# Mutating a nanobody against a DUF503 domain-containing protein

The target is a DUF503 domain-containing protein from Anaerobium acetethylicum.

Target sequence: MVTGTAKITMYAPWVHSLKEKRMIVKSVCAKVRNKFNVSISEVEEQDTHQSIVLGLACVTGDAAFADRVIDHVLNFIEEITEAEIVDVKRELL

Starting nanobody, numbered sequentially along the chain: QVQLQESGGGLVQAGGSLRLSCAASGSTVIGHTVTWYRQAPGKQREWVATMTKSGTLKYASSVEGRFTLSRDNAKNTVYLQMNSLKPEDTAVYYCNLLVRYRHYWGQGTQVTVSS

Predicted structure:
């Protein structure tokens, strides 16, 4: 059993309020969960307007597959939002 | 193979200036997020500044107004202009490039600011 995790830091410079940011977070997480068998949620910086930090986890039988799933989710996030990924911290457990 | 080389560090008196360079090979700096970190002895690594892949610049509050990021695409190099240096800025400065969601690090360059 392999658990793949990623902490994804994103930047949304046009965001003026926490309400606007939370709408973006909700939309991104819902779309990711709809397309991939993964857990995803906002895990840090909940009180800032322009910084978004998402936690992502997947469970697989194969480390290489877990790594590819994380890459596919990251690519998908970049396709579905204008928020820019500026950091990714990833781990296989 | 992506490789980064920092340069431009040295010893400078408080109030002085230095320009750090981060030269990349094996990948471009344009289209990729470049981040500067620093680490003083006995302390945790600290974020300094980021140039996002779209070209947006972000700075830590401790350096904002004093440090400026720029890029020379022809030389495949990102610069950190450090003005009004303080003894608190003394650290090893590291450049980081985010390519295909993986981090690549340079070996670091020492900056020492004397009072």
């Amino acid at each position: 059993m392999v658990t793949g995790t990623a902490k994804i830091t994103m930047y949304a410079p046009w965001v003026h309020s926490l309400k606007e940011k939370r709408m973006i977070v909700k939309s991104v997480c819902a779309k990711v969960r709809n397309k991939f068998n993964v857990s995803i949620s906002e895990v840090e910086e909940q009180d800032t307007h322009q910084s978004i930090v998402l936690g992502l986890a997947c469970v697989t039988g194969d480390a290489a597959f877990a790594d590819r799933v994380i890459d596919h989710v990251l690519n998908f996030i970049e396709e579905i939002t204008e928020a820019e990924i500026v950091d990714v911290k990833r781990e296989l457990l | 193979q992506v490789q980064l080389q920092e340069s431009g560090g040295g010893l400078v008196q408080a109030g002085g200036s230095l320009r750090l360079s981060c030269a990349a090979s094996g990948s471009t700096v344009i289209g990729h997020t470049v981040t500067w970190y620093r680490q003083a002895p006995g302390k945790q690594r600290e974020w300094v500044a980021t140039m996002t892949k779209s070209g947006t610049l972000k700075y830590a509050s401790s350096v904002e107004g004093r440090f400026t990021l720029s890029r020379d695409n022809a030389k495949n190099t990102v610069y950190l202009q450090m003005n009004s240096l303080k003894p608190e800025d003394t650290a090893v400065y590291y450049c980081n490039l985010l390519v295909r969601y993986r981090h690549y690090w340079g070996q670091g360059t020492q900056v020492t600011v004397s009072s």

All structures and outcomes here are computed, so each verdict reflects a prediction and not an assay.

## CDR2 and the target's strand at Glu84

Round 1 mutates the starting nanobody, our template, with S54P, which is predicted to be deleterious. In the template, Ser54 of CDR2 hydrogen-bonds to the target's Glu84 through both backbone and side chain. Proline has neither an amide hydrogen nor a hydroxyl, which may explain why the variant has no reliable pose.

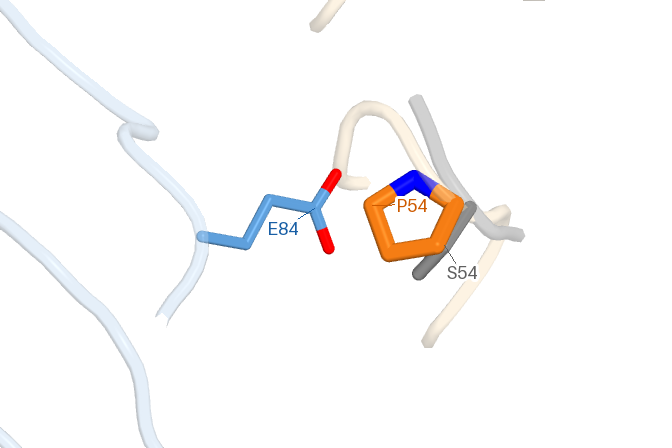
S54P laid onto the template's pose near target Glu84, with the old side chain gray, the new one orange and target residues blue. These views use one predicted model apiece and draw its polar contacts as dashes; a bond that most other predictions lack is treated as absent in the text.

## CDR3 and the target's helical face

In round 2, R102L ranks lower. The binder's Arg102 forms salt bridges with the target's helical Asp67 and Asp71, and rests against target Arg90 despite their like charges. The mutant cannot be placed with confidence, plausibly because leucine offers the aspartates no counter-charge.

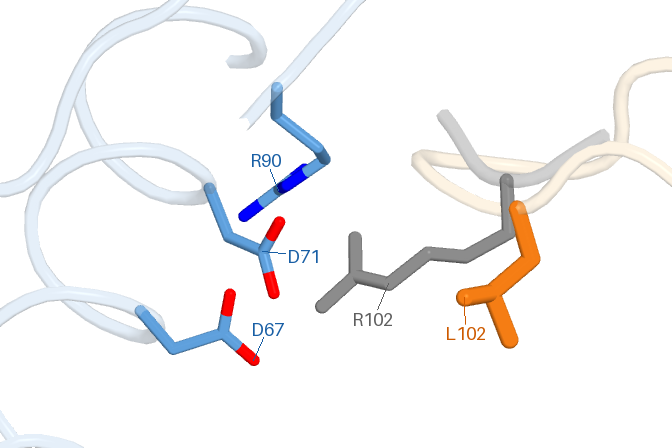
R102L overlaid on the template's pose, with target Asp67, Asp71 and Arg90.

Round 3 combines T33S and Y101E, and the modelled interface deteriorates, leaving the pose uncertain. Thr33 in CDR1 packs against target Val86, while Tyr101 in CDR3 lies against target Leu74, Asn75, Glu78 and Val88, hydrogen-bonding to Asn75 and Glu78. Serine gives up a methyl group and glutamate brings negative charge to an acidic surface, so either could be responsible.

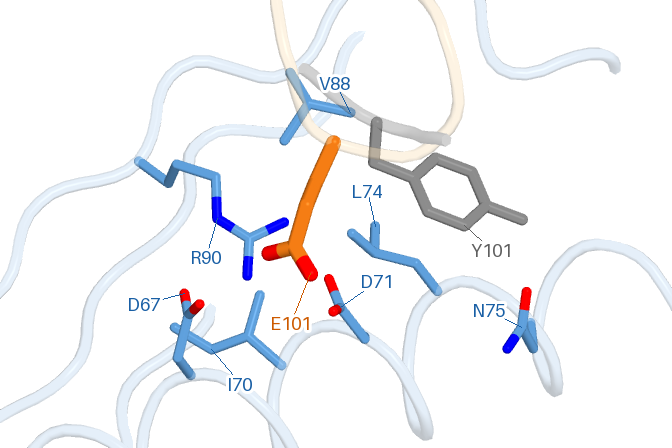
Y101E on the template's pose, among target residues including Asp71, Leu74 and Val88.

With L98R and Y101W in round 4, predicted binding is reduced and no dependable pose emerges. The binder's Leu98 only grazes target Val86 and Asp87. Arginine adds length and charge there, while tryptophan enlarges the ring at 101, and this round cannot separate their effects.

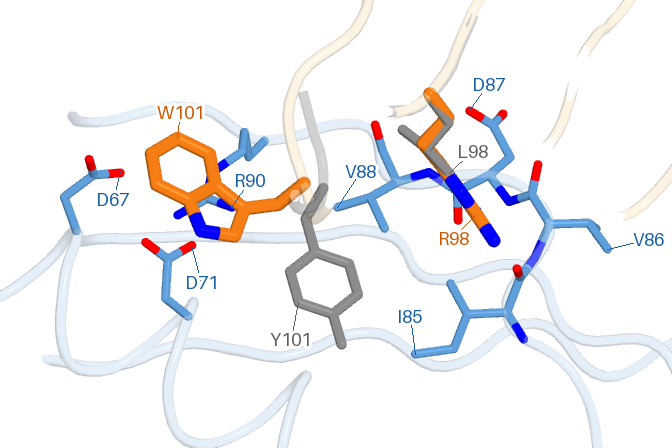
L98R and Y101W on the template's pose, near target Val86, Asp87, Val88 and Arg90.

## Around the target's Tyr11 and Leu74

Round 5, K58E, is predicted to be deleterious. Lys58 in CDR2 packs against the target's Tyr11, presumably through its hydrocarbon stem. The variant's placement is unreliable, and a shorter stem ending in a carboxylate may suit an aromatic ring poorly.

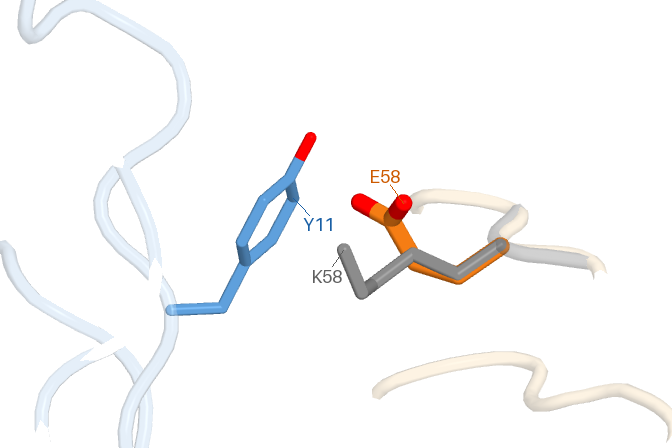
K58E superimposed on the template's pose beside target Tyr11.

The pairing of L98T with Y101N in round 6 ranks lower, without a trustworthy pose. Both CDR3 side chains become smaller and more polar. Losing tyrosine's broad contact around target Leu74 seems costlier than altering the light touch of Leu98, though neither is tested alone here.

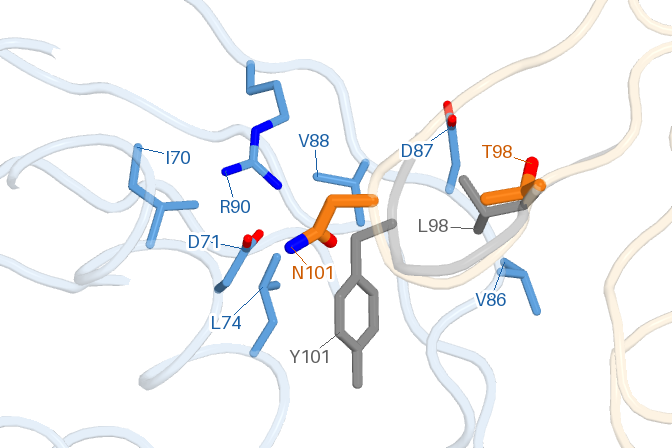
L98T and Y101N on the template's pose, near target Leu74, Val86 and Val88.

Predicted binding falls in round 7 with S54Y and Y101E, and the docking is uncertain. One mutation puts a bulky ring where a small serine bonds to target Glu84. The other trades the ring against target Leu74 for an acid, so both disturb established contacts.

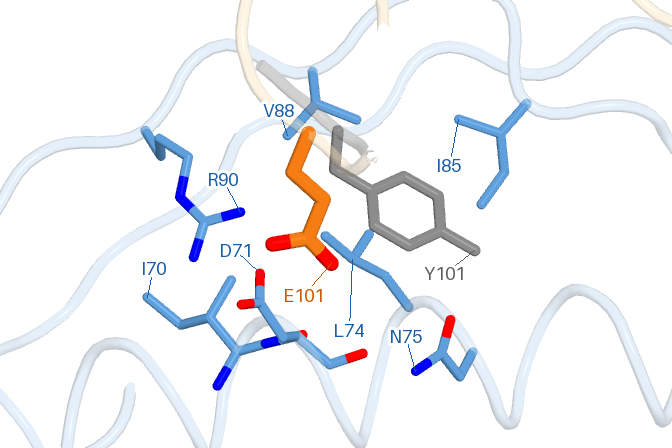
Y101E overlaid on the template's pose, with target Leu74, Asn75, Ile85 and Val88.

Round 8 introduces T52V and K58S, and the modelled interface deteriorates with no convincing pose. The binder's Thr52 packs against target Val86 and hydrogen-bonds to Glu84, a bond valine's side chain cannot make. Serine at 58 may also be too short to cover target Tyr11.

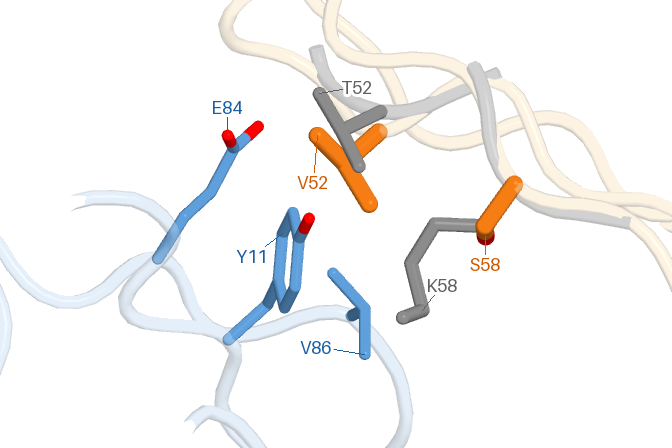
T52V and K58S on the template's pose, with target Tyr11, Glu84 and Val86.

In round 9, K58I is predicted to be strongly beneficial and becomes the template. Like the lysine before it, Ile58 packs against target Tyr11, so the contact partner alone does not explain the gain. A branched, uncharged side chain probably makes a better hydrophobic match for the ring, consistent with the poorer glutamate and serine variants.

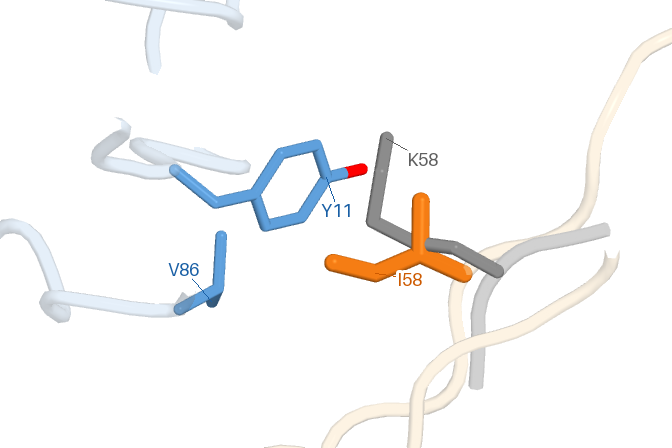
K58I beside target Tyr11 and Val86.

## Between the target's helix and strand

Round 10 applies Y101G to the Ile58 template, and predicted binding is greatly reduced. Glycine merely brushes target Leu74, Val88 and Arg90, losing tyrosine's packing and its hydrogen bonds to Asn75 and Glu78. Elsewhere, binder Thr33 bonds to the backbone of target Ile85, the Lys53 backbone bonds to target Glu84, and Leu98 packs against target Val86, but these gains apparently cannot compensate.

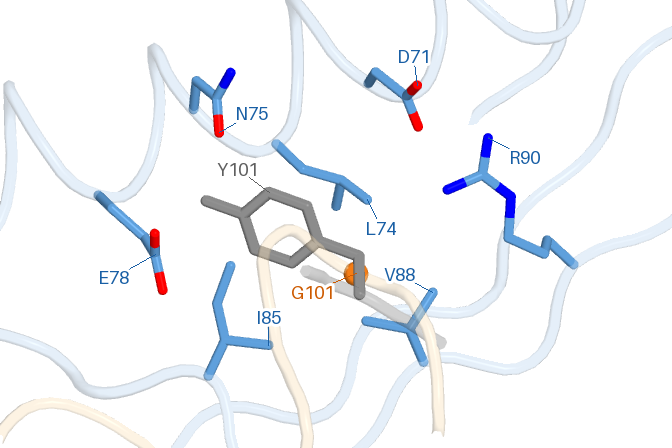
Y101G amid target Leu74, Asn75, Glu78, Val88 and Arg90.

Y101S, in round 11, ranks far lower and cannot be docked reliably. Serine keeps a hydroxyl but probably cannot carry it to target Asn75 and Glu78, or fill the ring's space.

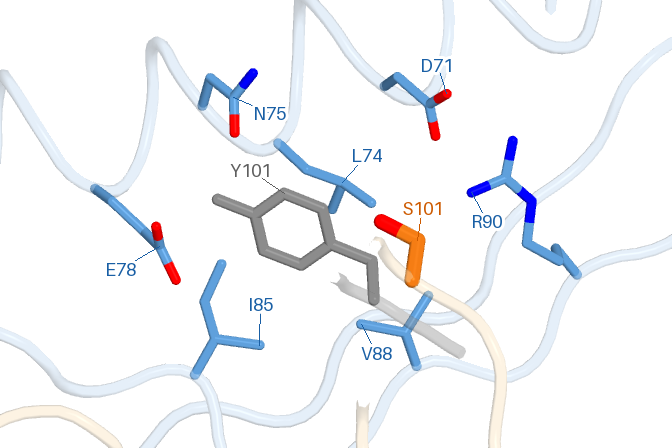
Y101S with target Leu74, Asn75, Glu78 and Val88.

Round 12 tests Y101N alone, and it is predicted to be deleterious. Of tyrosine's contacts, asparagine retains only the packing against target Leu74. The extra Lys53 and Leu98 contacts seen with glycine return, but a small amide seems to cover too little surface.

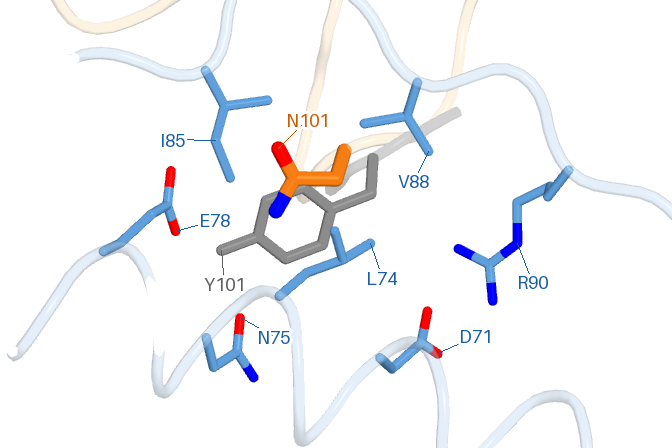
Y101N near target Leu74, Asn75 and Glu78.

The modelled interface deteriorates with Y101M in round 13. Methionine packs against target Leu74, Glu78 and Ile85, and binder Lys53 gains its backbone bond to target Glu84, but the hydrogen bonds from position 101 disappear. This series suggests that the site rewards a broad ring with a polar group more than hydrophobicity alone.

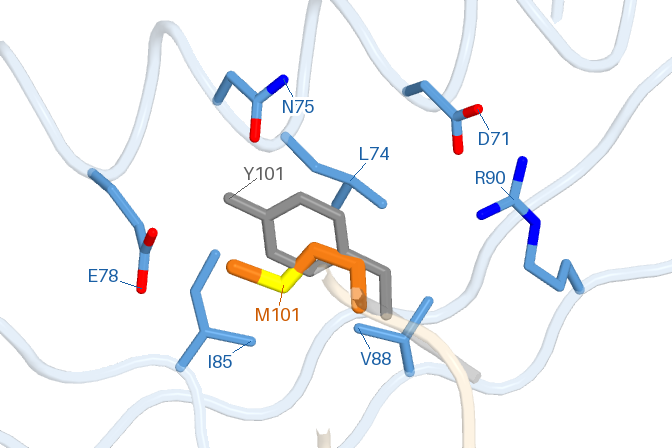
Y101M among target Leu74, Glu78, Ile85 and Val88.

## Charged contacts and the strand around Val86

Round 14 brings K53N and L98F together and ranks much lower, with an uncertain pose. Asparagine cannot preserve the salt bridge from binder Lys53 to target Glu78, and phenylalanine may crowd target Val86 and Asp87. The penalty could come from either or both.

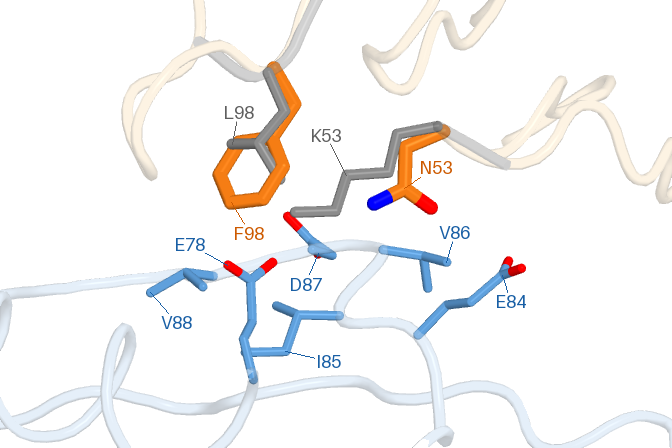
K53N and L98F with target Glu78, Glu84, Val86 and Asp87.

For S54R with R102K in round 15, predicted binding drops sharply. Binder Arg54 keeps the backbone bond to target Glu84, adds a salt bridge to it, packs against Glu82 and Glu84, and bonds to the Glu82 backbone. Lys102, however, holds no stable contact, so the bridges to target Asp67 and Asp71 vanish. Binder Tyr101 also trades packing on target Asn75 for Ile85. The loss at 102 is the likelier cause, hinting that arginine's reach and forked tip matter beyond its charge.

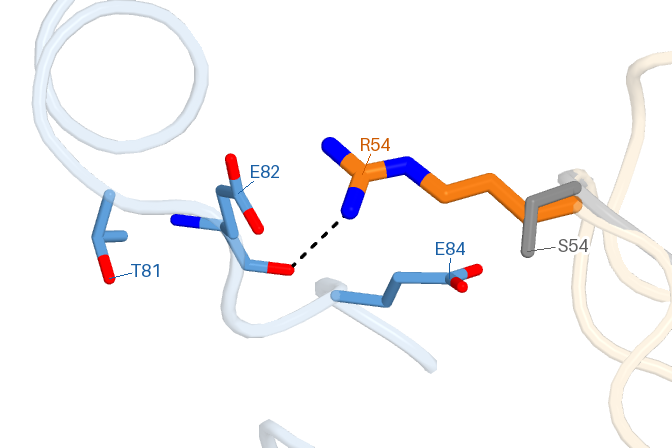
S54R beside target Thr81, Glu82 and Glu84.

L98I ranks lower in round 16. Both isomers only skim target Val86 and Asp87, so the contacts do not explain the result.

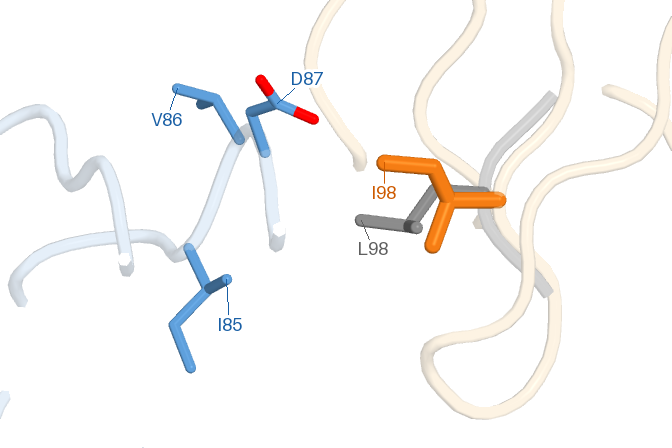
L98I near target Ile85, Val86 and Asp87.

In round 17, the modelled interface improves with T33V, which joins Ile58 in the template. Valine packs against target Val86 as threonine does, and binder Lys53 gains a backbone bond to target Glu84. Exchanging a hydroxyl for a methyl preserves the shape and probably suits this nonpolar neighbor better.

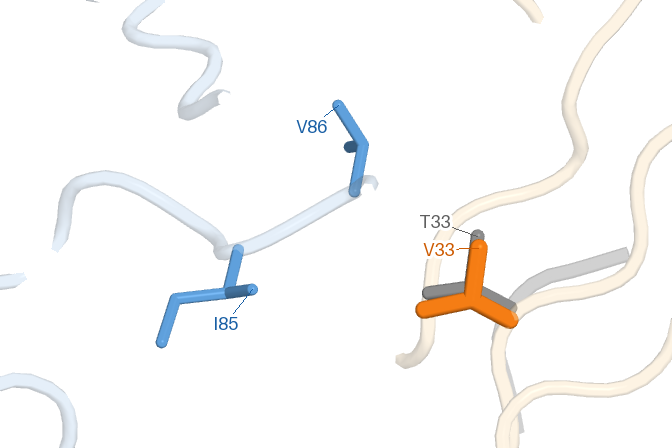
T33V next to target Ile85 and Val86.

## CDR3 around the target's Val88

Round 18 combines Y101W and H103N, which are predicted to be beneficial together and are carried forward. In the Val33 template, binder Tyr101 packs against target Leu74, Asn75 and Glu78, bonding to Glu78 and to the backbone of the other two. Trp101 packs against target Leu74, Glu78, Ile85 and Val88, hydrogen-bonds to Asn75, and uses its own backbone to bond to Arg90. Binder Asn103 keeps histidine's bond to the target's Val88 backbone but drops the one to Asp87.

Meanwhile, binder Arg102 gains packing on target Arg90 and loses its bridge to Asp67, and the Lys53 backbone lets go of target Glu84. The larger ring plausibly spans helix and strand better, but neither mutation can take sole credit. Tryptophan also appears in the lower-ranked round 4 variant, so its context seems to matter.

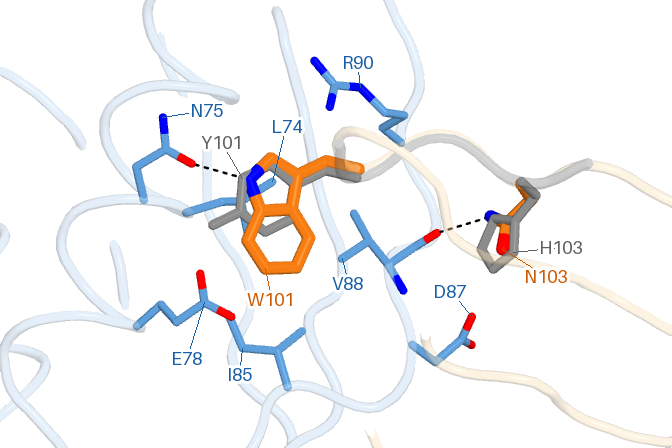
Y101W and H103N with target Leu74, Asn75, Glu78, Ile85, Asp87, Val88 and Arg90.

## What this target asks of a binder

The best design carries T33V, K58I, Y101W and H103N. It ranks far higher than the starting nanobody, and its predicted interface is confident.

Final sequence: QVQLQESGGGLVQAGGSLRLSCAASGSTVIGHVVTWYRQAPGKQREWVATMTKSGTLIYASSVEGRFTLSRDNAKNTVYLQMNSLKPEDTAVYYCNLLVRWRNYWGQGTQVTVSS

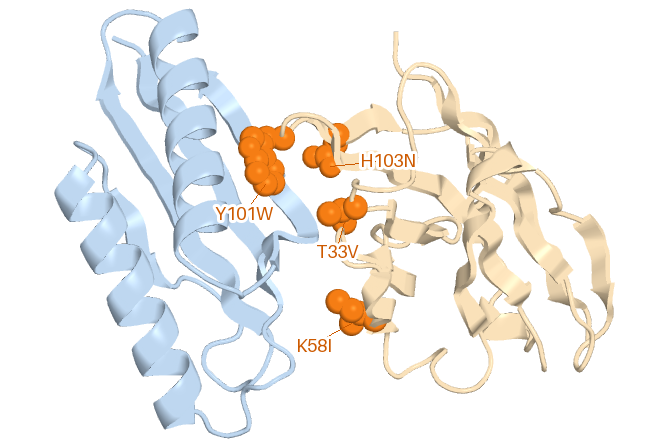
The whole final complex, with the target pale blue, the binder pale orange and side chains that differ from the start as orange spheres.

The predictions favor branched hydrophobic side chains at binder positions 58 and 33, against target Tyr11 and Val86, with Ile58 giving the largest step. At 101 they favor a large aromatic residue that can hydrogen-bond, either tyrosine or tryptophan paired with Asn103, lying between target Leu74 and Val88.

Around this packing, the favored design keeps binder Arg102 against target Asp71, Lys53 against target Glu78, and the hydroxyls of Thr52 and Ser54 on target Glu84. Position 103 bonds to the target's Val88 backbone. Leucine remains the choice at 98, where it ends up against Val88.

The predictions argue against proline at 54, glutamate at 58, leucine at 102, and small or non-aromatic residues at 101. Lysine at 102 and the replacements at 52 and 53 also look unfavorable, though they appear only alongside other mutations.